Biochemist: A phenylalanine on one of the target's helices sits in the middle of the site. The target is membrane-bound, FAD-containing D-sorbitol dehydrogenase, possibly just one domain of it, and the design is a 63-residue minibinder.

Target: MADDSGVLEAFLTLSATLTGYSRFRLLGTGQAEPYLATTLDAVGDDALGELLSASTAVHDEAAGDERALDQGLRARILSDDKLGPVARNVIKMWFVGTWYQLPQEWRDAHASRQPDSTHVVSPASYTEGLLWPTIGANPPGAKGQGYGTWSSPPTLDLP

Starting binder: MLKKIGRRFLIANSDDYSLTIVAMPNFFIYFAEDKKTGEIVFSGPADRLDEAVKELLEWYKEQ

Predicted structure:
């Protein structure tokens, strides 16, 4: 399966840029291959290929310039009607281990398969989600340490 | 290069829960912490801040 290594590498490069986590940290979750497969199944070869090609083009044009990379990502991927929703779903999947069903308008315009569904990719995906290290917590049931307790009054009107 | 951790906002605090939103560069993370156990008992992503606030407040109403 040597042909899949190039796609996986492109997916990891995109994922690192989207999430702000290093490729090394992403690989350490064990979720790169499951998340690539989940994305492919949900959106199909054409949409995934377009996303990864746009990502490669953005990275190549930026040539290591972080500002240019951010601008290209926003212009070519996040603001695109087809690629933006997919990229945002990839982000969410890395953070909470969940694929969210794409919006109806996306499915009407671009889907060529049965509709995707919102689902947790696997129990491991949930526990390996980037949300936990981002906020300094443990997944439920992992017996986490107490983190700072907020004693301030609510800023919103709670019942 | 790589984007860093977003800014954190405590949006509500009760005797039993704290409700927090983290503003990431391209999306929001919301979560509720049970003050008794220290566990995160509700969490998720959102595309917009108002969505994140709505999710937390709707969850809180059911507690």

How do they meet?

Structural biologist: Every structure here is computed, and each verdict on binding is a prediction drawn from a modelled interface, not a measurement. That phenylalanine is target Phe95. Binder strand residues Met24, Phe27, Ile29 and Phe31 cover the greasy patch it forms with Ile91, Leu131, Thr134 and Ile135. Nearby, binder Pro45 rests on target Lys92, Val96 and Tyr100, and binder Asp47 forms a salt bridge with Lys92. Each candidate carries mutations in the binder and is compared with the parent sequence, the best design so far.

Biochemist: Does p.Lys4Arg with p.Pro25Phe strengthen the binder's hold?

Structural biologist: No, predicted binding gets weaker. Both sites lie in loops, where Lys4 has no steady partner and Pro25 only grazes target Arg74. The candidate finds no reliable pose, and the old contacts don't explain why.

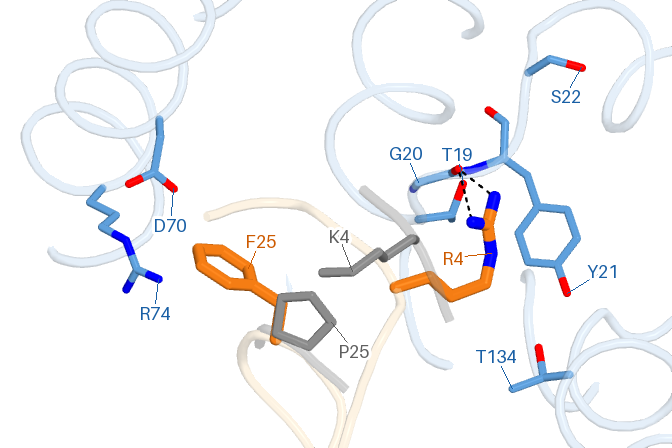
Positions of p.Lys4Arg and p.Pro25Phe near target Gly20, Asp70 and Arg74, with old side chains gray, new ones orange and target residues blue. Dashes in these pictures mark polar contacts in a single prediction; some don't hold up in repeat predictions, and the text doesn't count them.

Biochemist: Explain briefly how p.Leu2Ala, p.Leu10Met and p.Asn13Leu change binding.

Structural biologist: They leave predicted binding about as it is. Ala2 settles against target Tyr21, where Leu2 only brushed Gly20 and Glu66, but the pose shifts and binder Met1 loses its backbone hydrogen bond to Glu66. Strand residues 10 and 13 make little or no contact in either form.

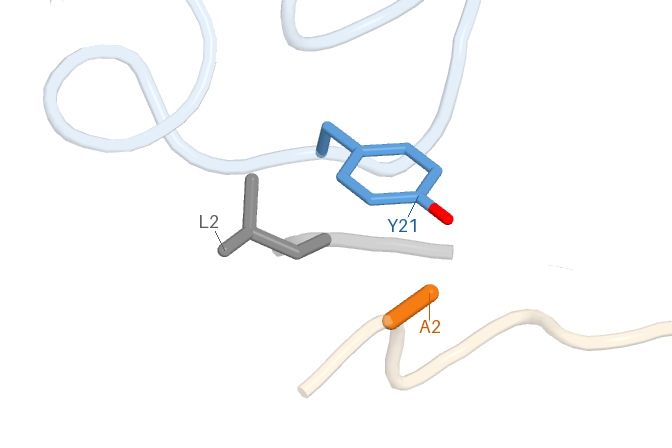
The p.Leu2Ala site beside target Tyr21, with the old binder laid onto the new pose.

Biochemist: Characterise the outcome of p.Phe27Leu.

Structural biologist: Greatly improved binding is predicted, and this becomes the parent sequence. Leucine lies against target Ile91 and Phe95, just as phenylalanine did. The binder repositions, giving up the Met1 bond to target Glu66, while its Asn26 gains a hydrogen bond to the backbone of target Leu18. I infer that a smaller, branched hydrophobe lets the strand seat better.

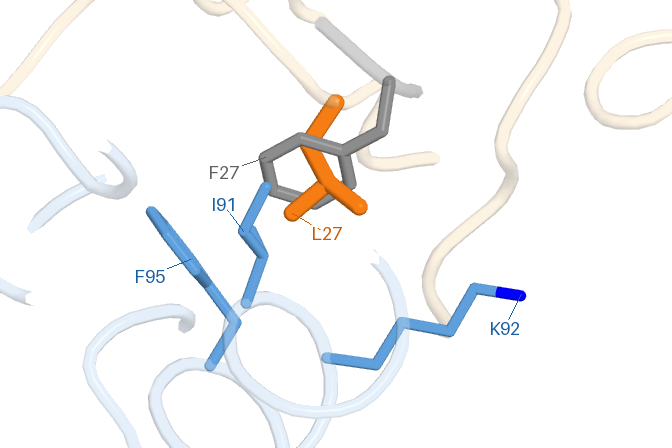
The p.Phe27Leu site with target Ile91, Lys92 and Phe95.

Biochemist: Judge the candidate with p.Leu2Pro, p.Phe42Val and p.Pro45Glu: does binding drop?

Structural biologist: Yes, it is predicted to drop sharply, with no dependable pose. In the parent sequence, Leu2 touches target Gly20 and Phe42 has no steady partner. Glutamate at 45 would bring a charge against target Val96, a plausible cost, though the three mutations can't be separated.

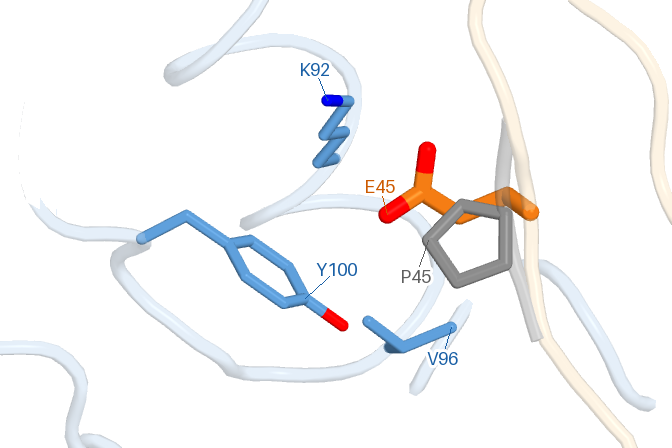
The p.Pro45Glu site laid onto the parent pose, with target Lys92, Val96 and Tyr100.

Biochemist: Would p.Leu27Phe with p.Pro45Arg be preferred over the parent sequence?

Structural biologist: No, the parent sequence is expected to bind far better. Restoring the ring beside target Ile91 and Phe95 undoes the earlier gain. The starting design could still dock with that ring and this candidate cannot do so convincingly, so a long cation beside target Lys92 probably hurts too.

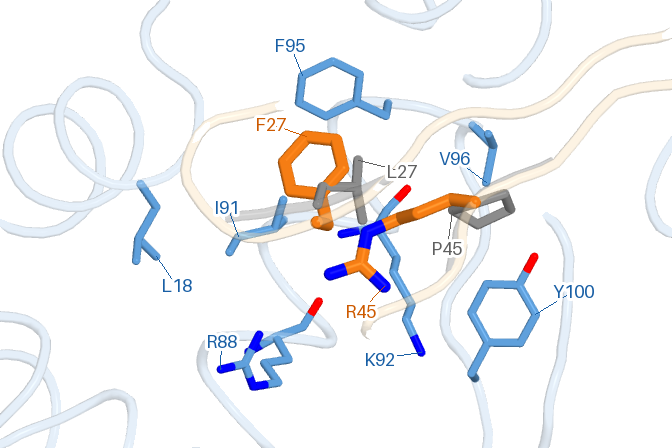
Both p.Leu27Phe and p.Pro45Arg laid onto the parent pose, with target Ile91, Lys92, Phe95 and Val96.

Biochemist: Where does p.Pro25Arg land relative to the parent sequence?

Structural biologist: On par, by prediction. Proline and arginine both hydrogen-bond to target Arg74 through the backbone, which may be why the swap matters so little. Binder Ile40 picks up contact with target Ala137, but the parent sequence stays.

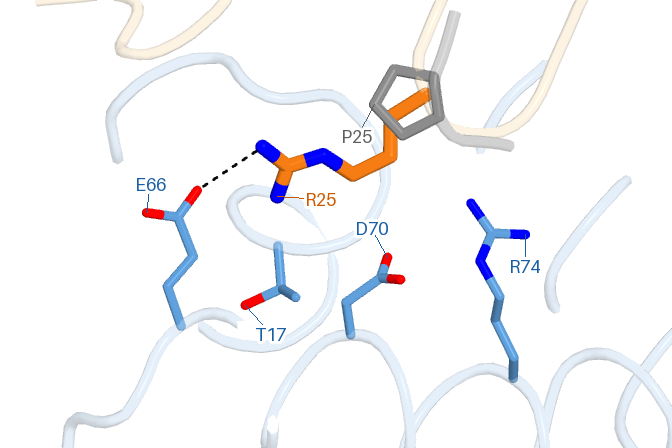
The p.Pro25Arg site with target Glu66, Asp70 and Arg74.

Biochemist: Does p.Ile29Phe with p.Pro45Met strengthen the hold?

Structural biologist: No, modelled binding gets much weaker, and no trustworthy pose emerges. Ile29 fits among target Phe95, Leu131 and Thr134, where a ring might be too bulky. Methionine keeps position 45 hydrophobic but lacks proline's compact rigidity. Either could be responsible.

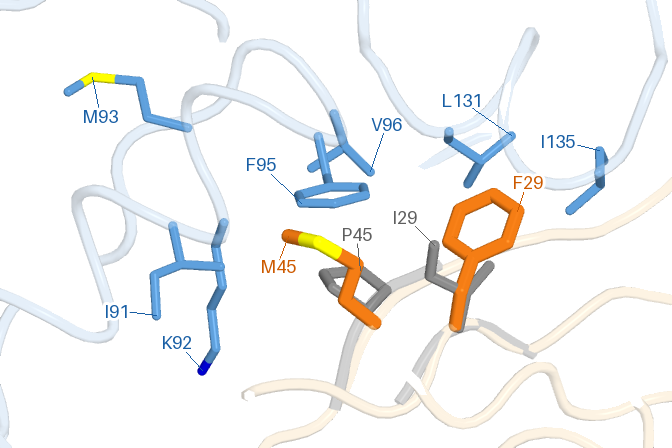
Both p.Ile29Phe and p.Pro45Met laid onto the parent pose, with target Lys92, Phe95, Val96 and Leu131.

Biochemist: How do p.Lys3Arg and p.Phe31Ile change binding?

Structural biologist: They erode it in the prediction, and the pose moves. Neither side chain at loop position 3 holds on to the target. Ile31 still meets target Ile135, perhaps less fully than the broad ring did, but the pairing leaves the cause uncertain.

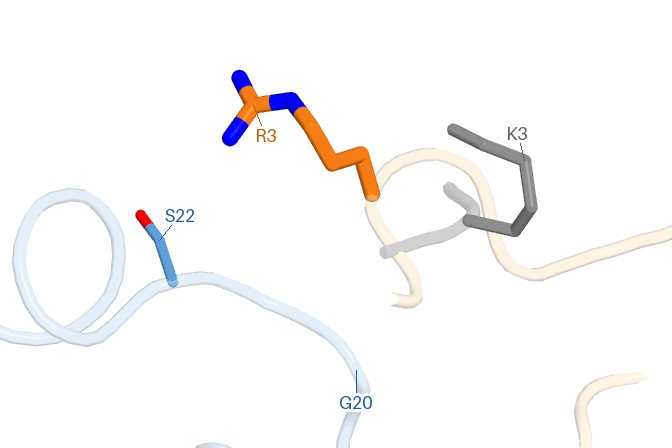
The p.Lys3Arg site near target Gly20 and Ser22.

Biochemist: Characterise the outcome of p.Lys3Asn, p.Leu27Met and p.Gly44Phe.

Structural biologist: Severely impaired binding is predicted, without a settled pose. Lys3 has no lasting contact to lose. Methionine alters the shape presented to target Ile91 and Phe95, and phenylalanine adds bulk where Gly44 skims target Leu131. Both are reasonable suspects.

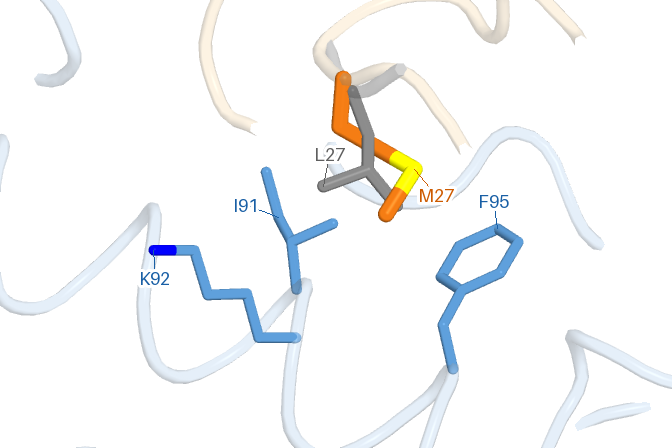
The p.Leu27Met site with target Ile91, Lys92 and Phe95.

Biochemist: Judge p.Ile29Thr with p.Asp47Ala: does binding drop?

Structural biologist: Yes, the model has it falling steeply, with no credible pose. Threonine would put a hydroxyl against target Phe95 and Leu131. Alanine removes the loop carboxylate that bridges to target Lys92 and lies against Arg88. Greasy packing and charge pairing are disturbed together, so I can't divide the blame.

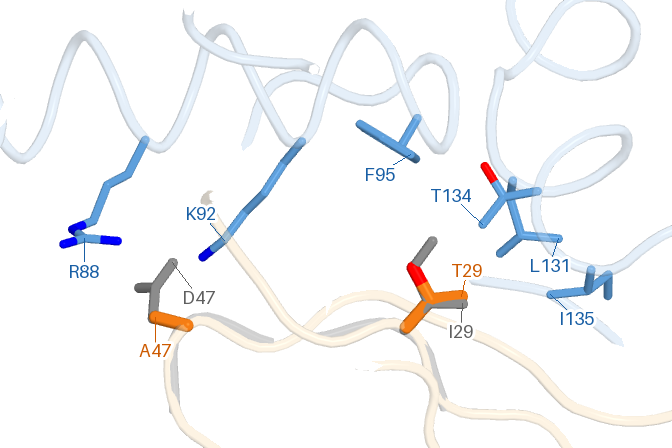
Both p.Ile29Thr and p.Asp47Ala laid onto the parent pose, with target Arg88, Lys92, Phe95 and Leu131.

Biochemist: Would p.Phe31Arg be preferred?

Structural biologist: No, the parent sequence is predicted to bind much better. Arginine still reaches target Ile135, and in the shifted pose binder Asn26 gains a backbone hydrogen bond to target Arg88. Even so, a charged chain seems a poor substitute for an aromatic face over isoleucine.

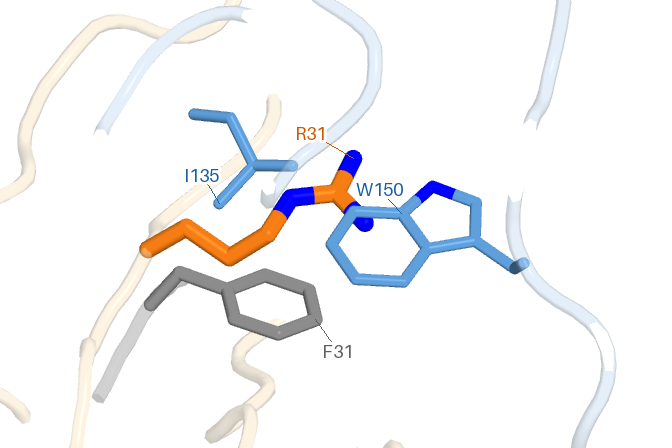
The p.Phe31Arg site with target Ile135 and Trp150.

Biochemist: Where does p.Leu2Ile with p.Pro45Ser land?

Structural biologist: Far below the parent sequence in predicted binding, and it fails to dock reliably. The swap near target Gly20 is conservative, whereas serine takes away the ring resting on target Lys92, Val96 and Tyr100. Acidic, basic, greasy and small polar replacements for Pro45 have now all fared badly. That suggests its shape matters, although each came with other mutations.

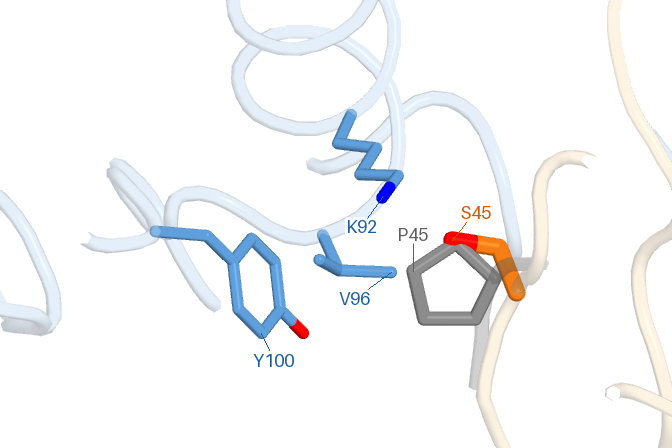
The p.Pro45Ser site laid onto the parent pose, with target Lys92, Val96 and Tyr100.

Biochemist: Does p.Lys4His strengthen the hold?

Structural biologist: No, predicted binding stays roughly where it was. Unlike the lysine, His4 leans on target Tyr21 and makes a backbone-to-backbone hydrogen bond with Gly20. Those new contacts bring no clear benefit, so the mutation isn't kept.

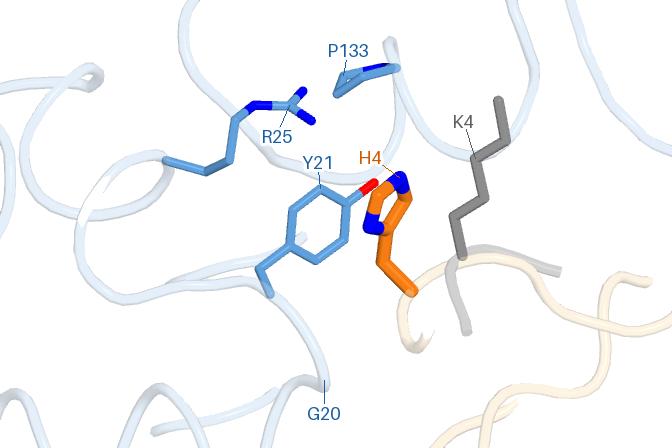
The p.Lys4His site with target Gly20, Tyr21 and Arg25.

Biochemist: Explain what p.Ser43Asn and p.Gly44Arg do to binding.

Structural biologist: They erode it badly in the model. Both original strand residues lightly touch target Leu131. Asn43 presses on it more fully and Arg44 just reaches target Tyr100, but the pose shifts and binder Met24 loses target Thr134. Larger polar groups here may push the binder off its seat.

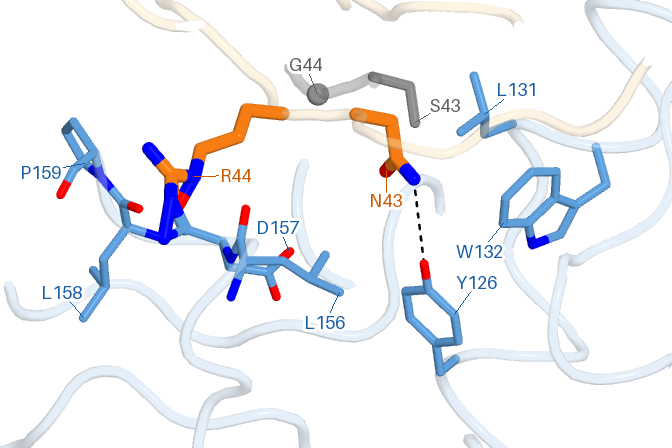
Positions of p.Ser43Asn and p.Gly44Arg with target Tyr126, Leu131 and Trp132.

Biochemist: Characterise the outcome of p.Ile5Thr.

Structural biologist: Essentially unchanged binding is predicted, despite a shift in pose. Neither side chain at this loop position engages the target steadily, so added polarity seems to cost little.

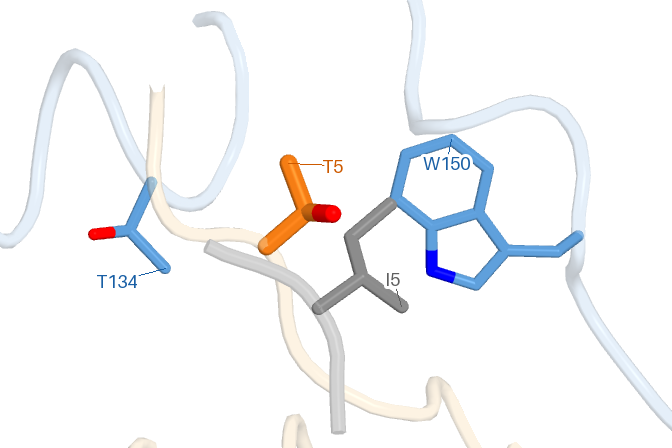
The p.Ile5Thr site with target Thr134 and Trp150.

Biochemist: Judge p.Leu27Asp: does binding drop?

Structural biologist: Yes, predicted binding collapses and no pose is convincing. Aspartate is branched like leucine, but it would bury a charge against target Ile91 and Phe95, shedding water with little in return. This single mutation argues that the position needs a hydrophobe.

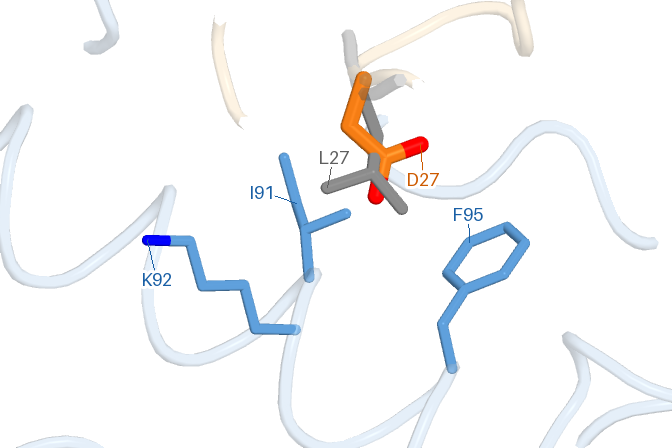
The p.Leu27Asp site laid onto the parent pose, with target Ile91, Lys92 and Phe95.

Biochemist: Would p.Val41Ala be preferred?

Structural biologist: No, neither is expected to bind noticeably better. The pose shifts, but this strand position has no steady target partner before or after, which probably explains the tolerance.

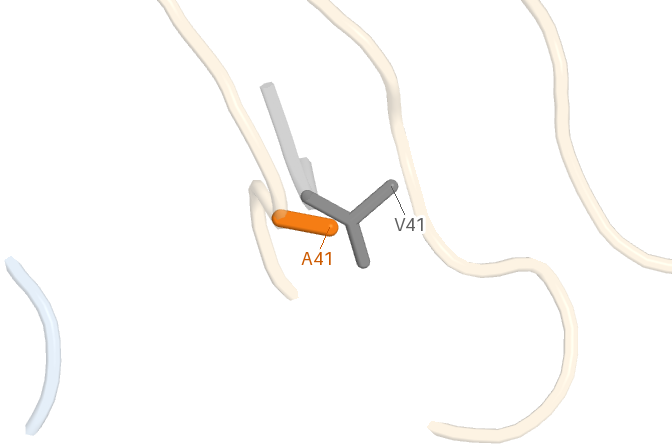
The p.Val41Ala site, with no target residue close enough to draw.

Biochemist: Where does the candidate with p.Lys4Arg, p.Ile29Val and p.Ser43Ala land?

Structural biologist: Above the parent sequence in predicted binding, so all three are carried forward. Arg4 now contacts target Gly20, Val29 keeps isoleucine's partners Phe95, Leu131 and Thr134, and Ala43 packs against Leu131, which serine only grazed. As the pose adjusts, binder Asn26 gains a backbone hydrogen bond to target Arg88 and Pro45 leaves target Tyr100. Compact nonpolar side chains may sit more snugly here, but no single mutation can claim the gain.

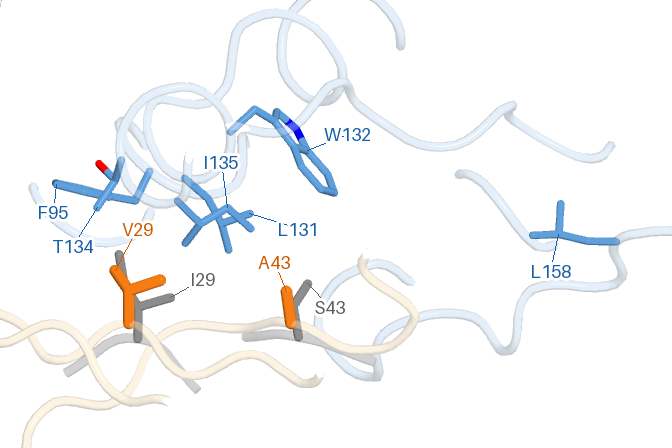
Positions of p.Ile29Val and p.Ser43Ala with target Phe95, Leu131, Thr134 and Ile135.

Biochemist: Does p.Leu2Ser with p.Lys3Glu strengthen the hold?

Structural biologist: Yes, it strengthens predicted binding, and both are kept. Ser2 gives up only a glancing touch on target Gly20. Where Lys3 had no steady partner, Glu3 forms a salt bridge with target Arg25, hydrogen-bonds to the side chain and backbone of Ser22, and lies against Tyr21. Binder Asp47 also regains contact with target Arg88. The charge reversal is the likelier cause, though it isn't tested alone.

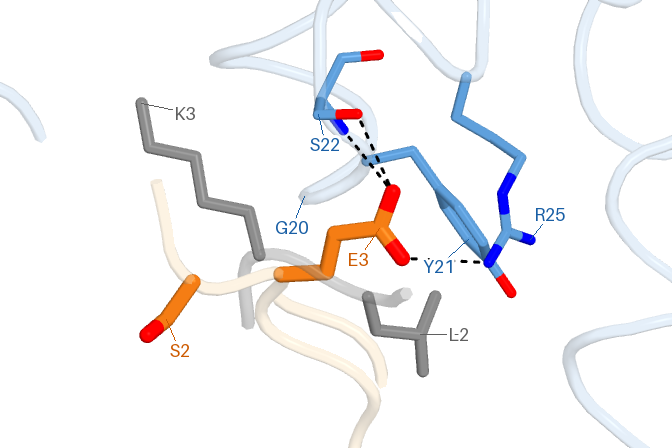
Positions of p.Lys3Glu and p.Leu2Ser with target Gly20, Tyr21, Ser22 and Arg25.

Biochemist: Which design is best overall?

Structural biologist: That last candidate, which combines p.Leu2Ser, p.Lys3Glu, p.Lys4Arg, p.Phe27Leu, p.Ile29Val and p.Ser43Ala. It has a confidently modelled interface and is predicted to bind far better than the starting design.

Final binder: MSERIGRRFLIANSDDYSLTIVAMPNLFVYFAEDKKTGEIVFAGPADRLDEAVKELLEWYKEQ

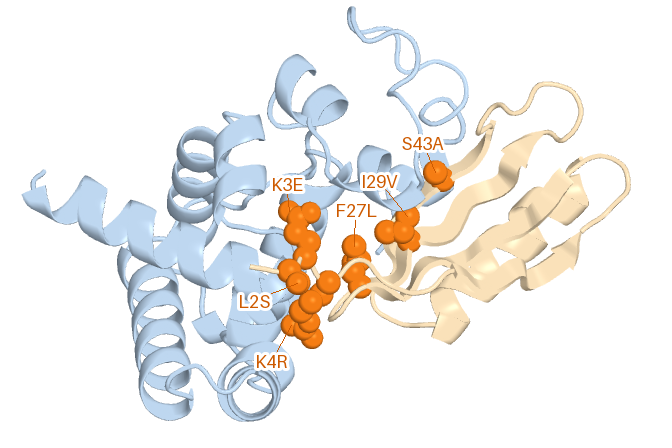
The whole final complex, with the target pale blue, the binder pale orange and side chains that differ from the start as orange spheres.

Biochemist: So what does this target want from a binder?

Structural biologist: The predictions favor a close-fitting hydrophobic face around target Phe95. The clearest preference is leucine at binder position 27, against Ile91 and Phe95. Around it, the best design places Met24 and Val29 on target Phe95 and Thr134, the Phe31 ring on Ile135, a small Ala43 on Leu131, and Pro45 on Lys92 and Val96.

Polar groups are favored at the rim. Binder Glu3 pairs with target Arg25, Arg4 with Asp70, and Asp47 with Lys92, while binder Asn26 and Arg8 hydrogen-bond to the target backbone at Leu18 and at Thr134 and Ile135, respectively.

The predictions argue against aspartate or phenylalanine at binder position 27 and arginine at 31. Less certainly, because these mutations come in groups, they disfavor replacing Pro45, enlarging Gly44, putting a ring or hydroxyl at 29, and removing the acid at 47.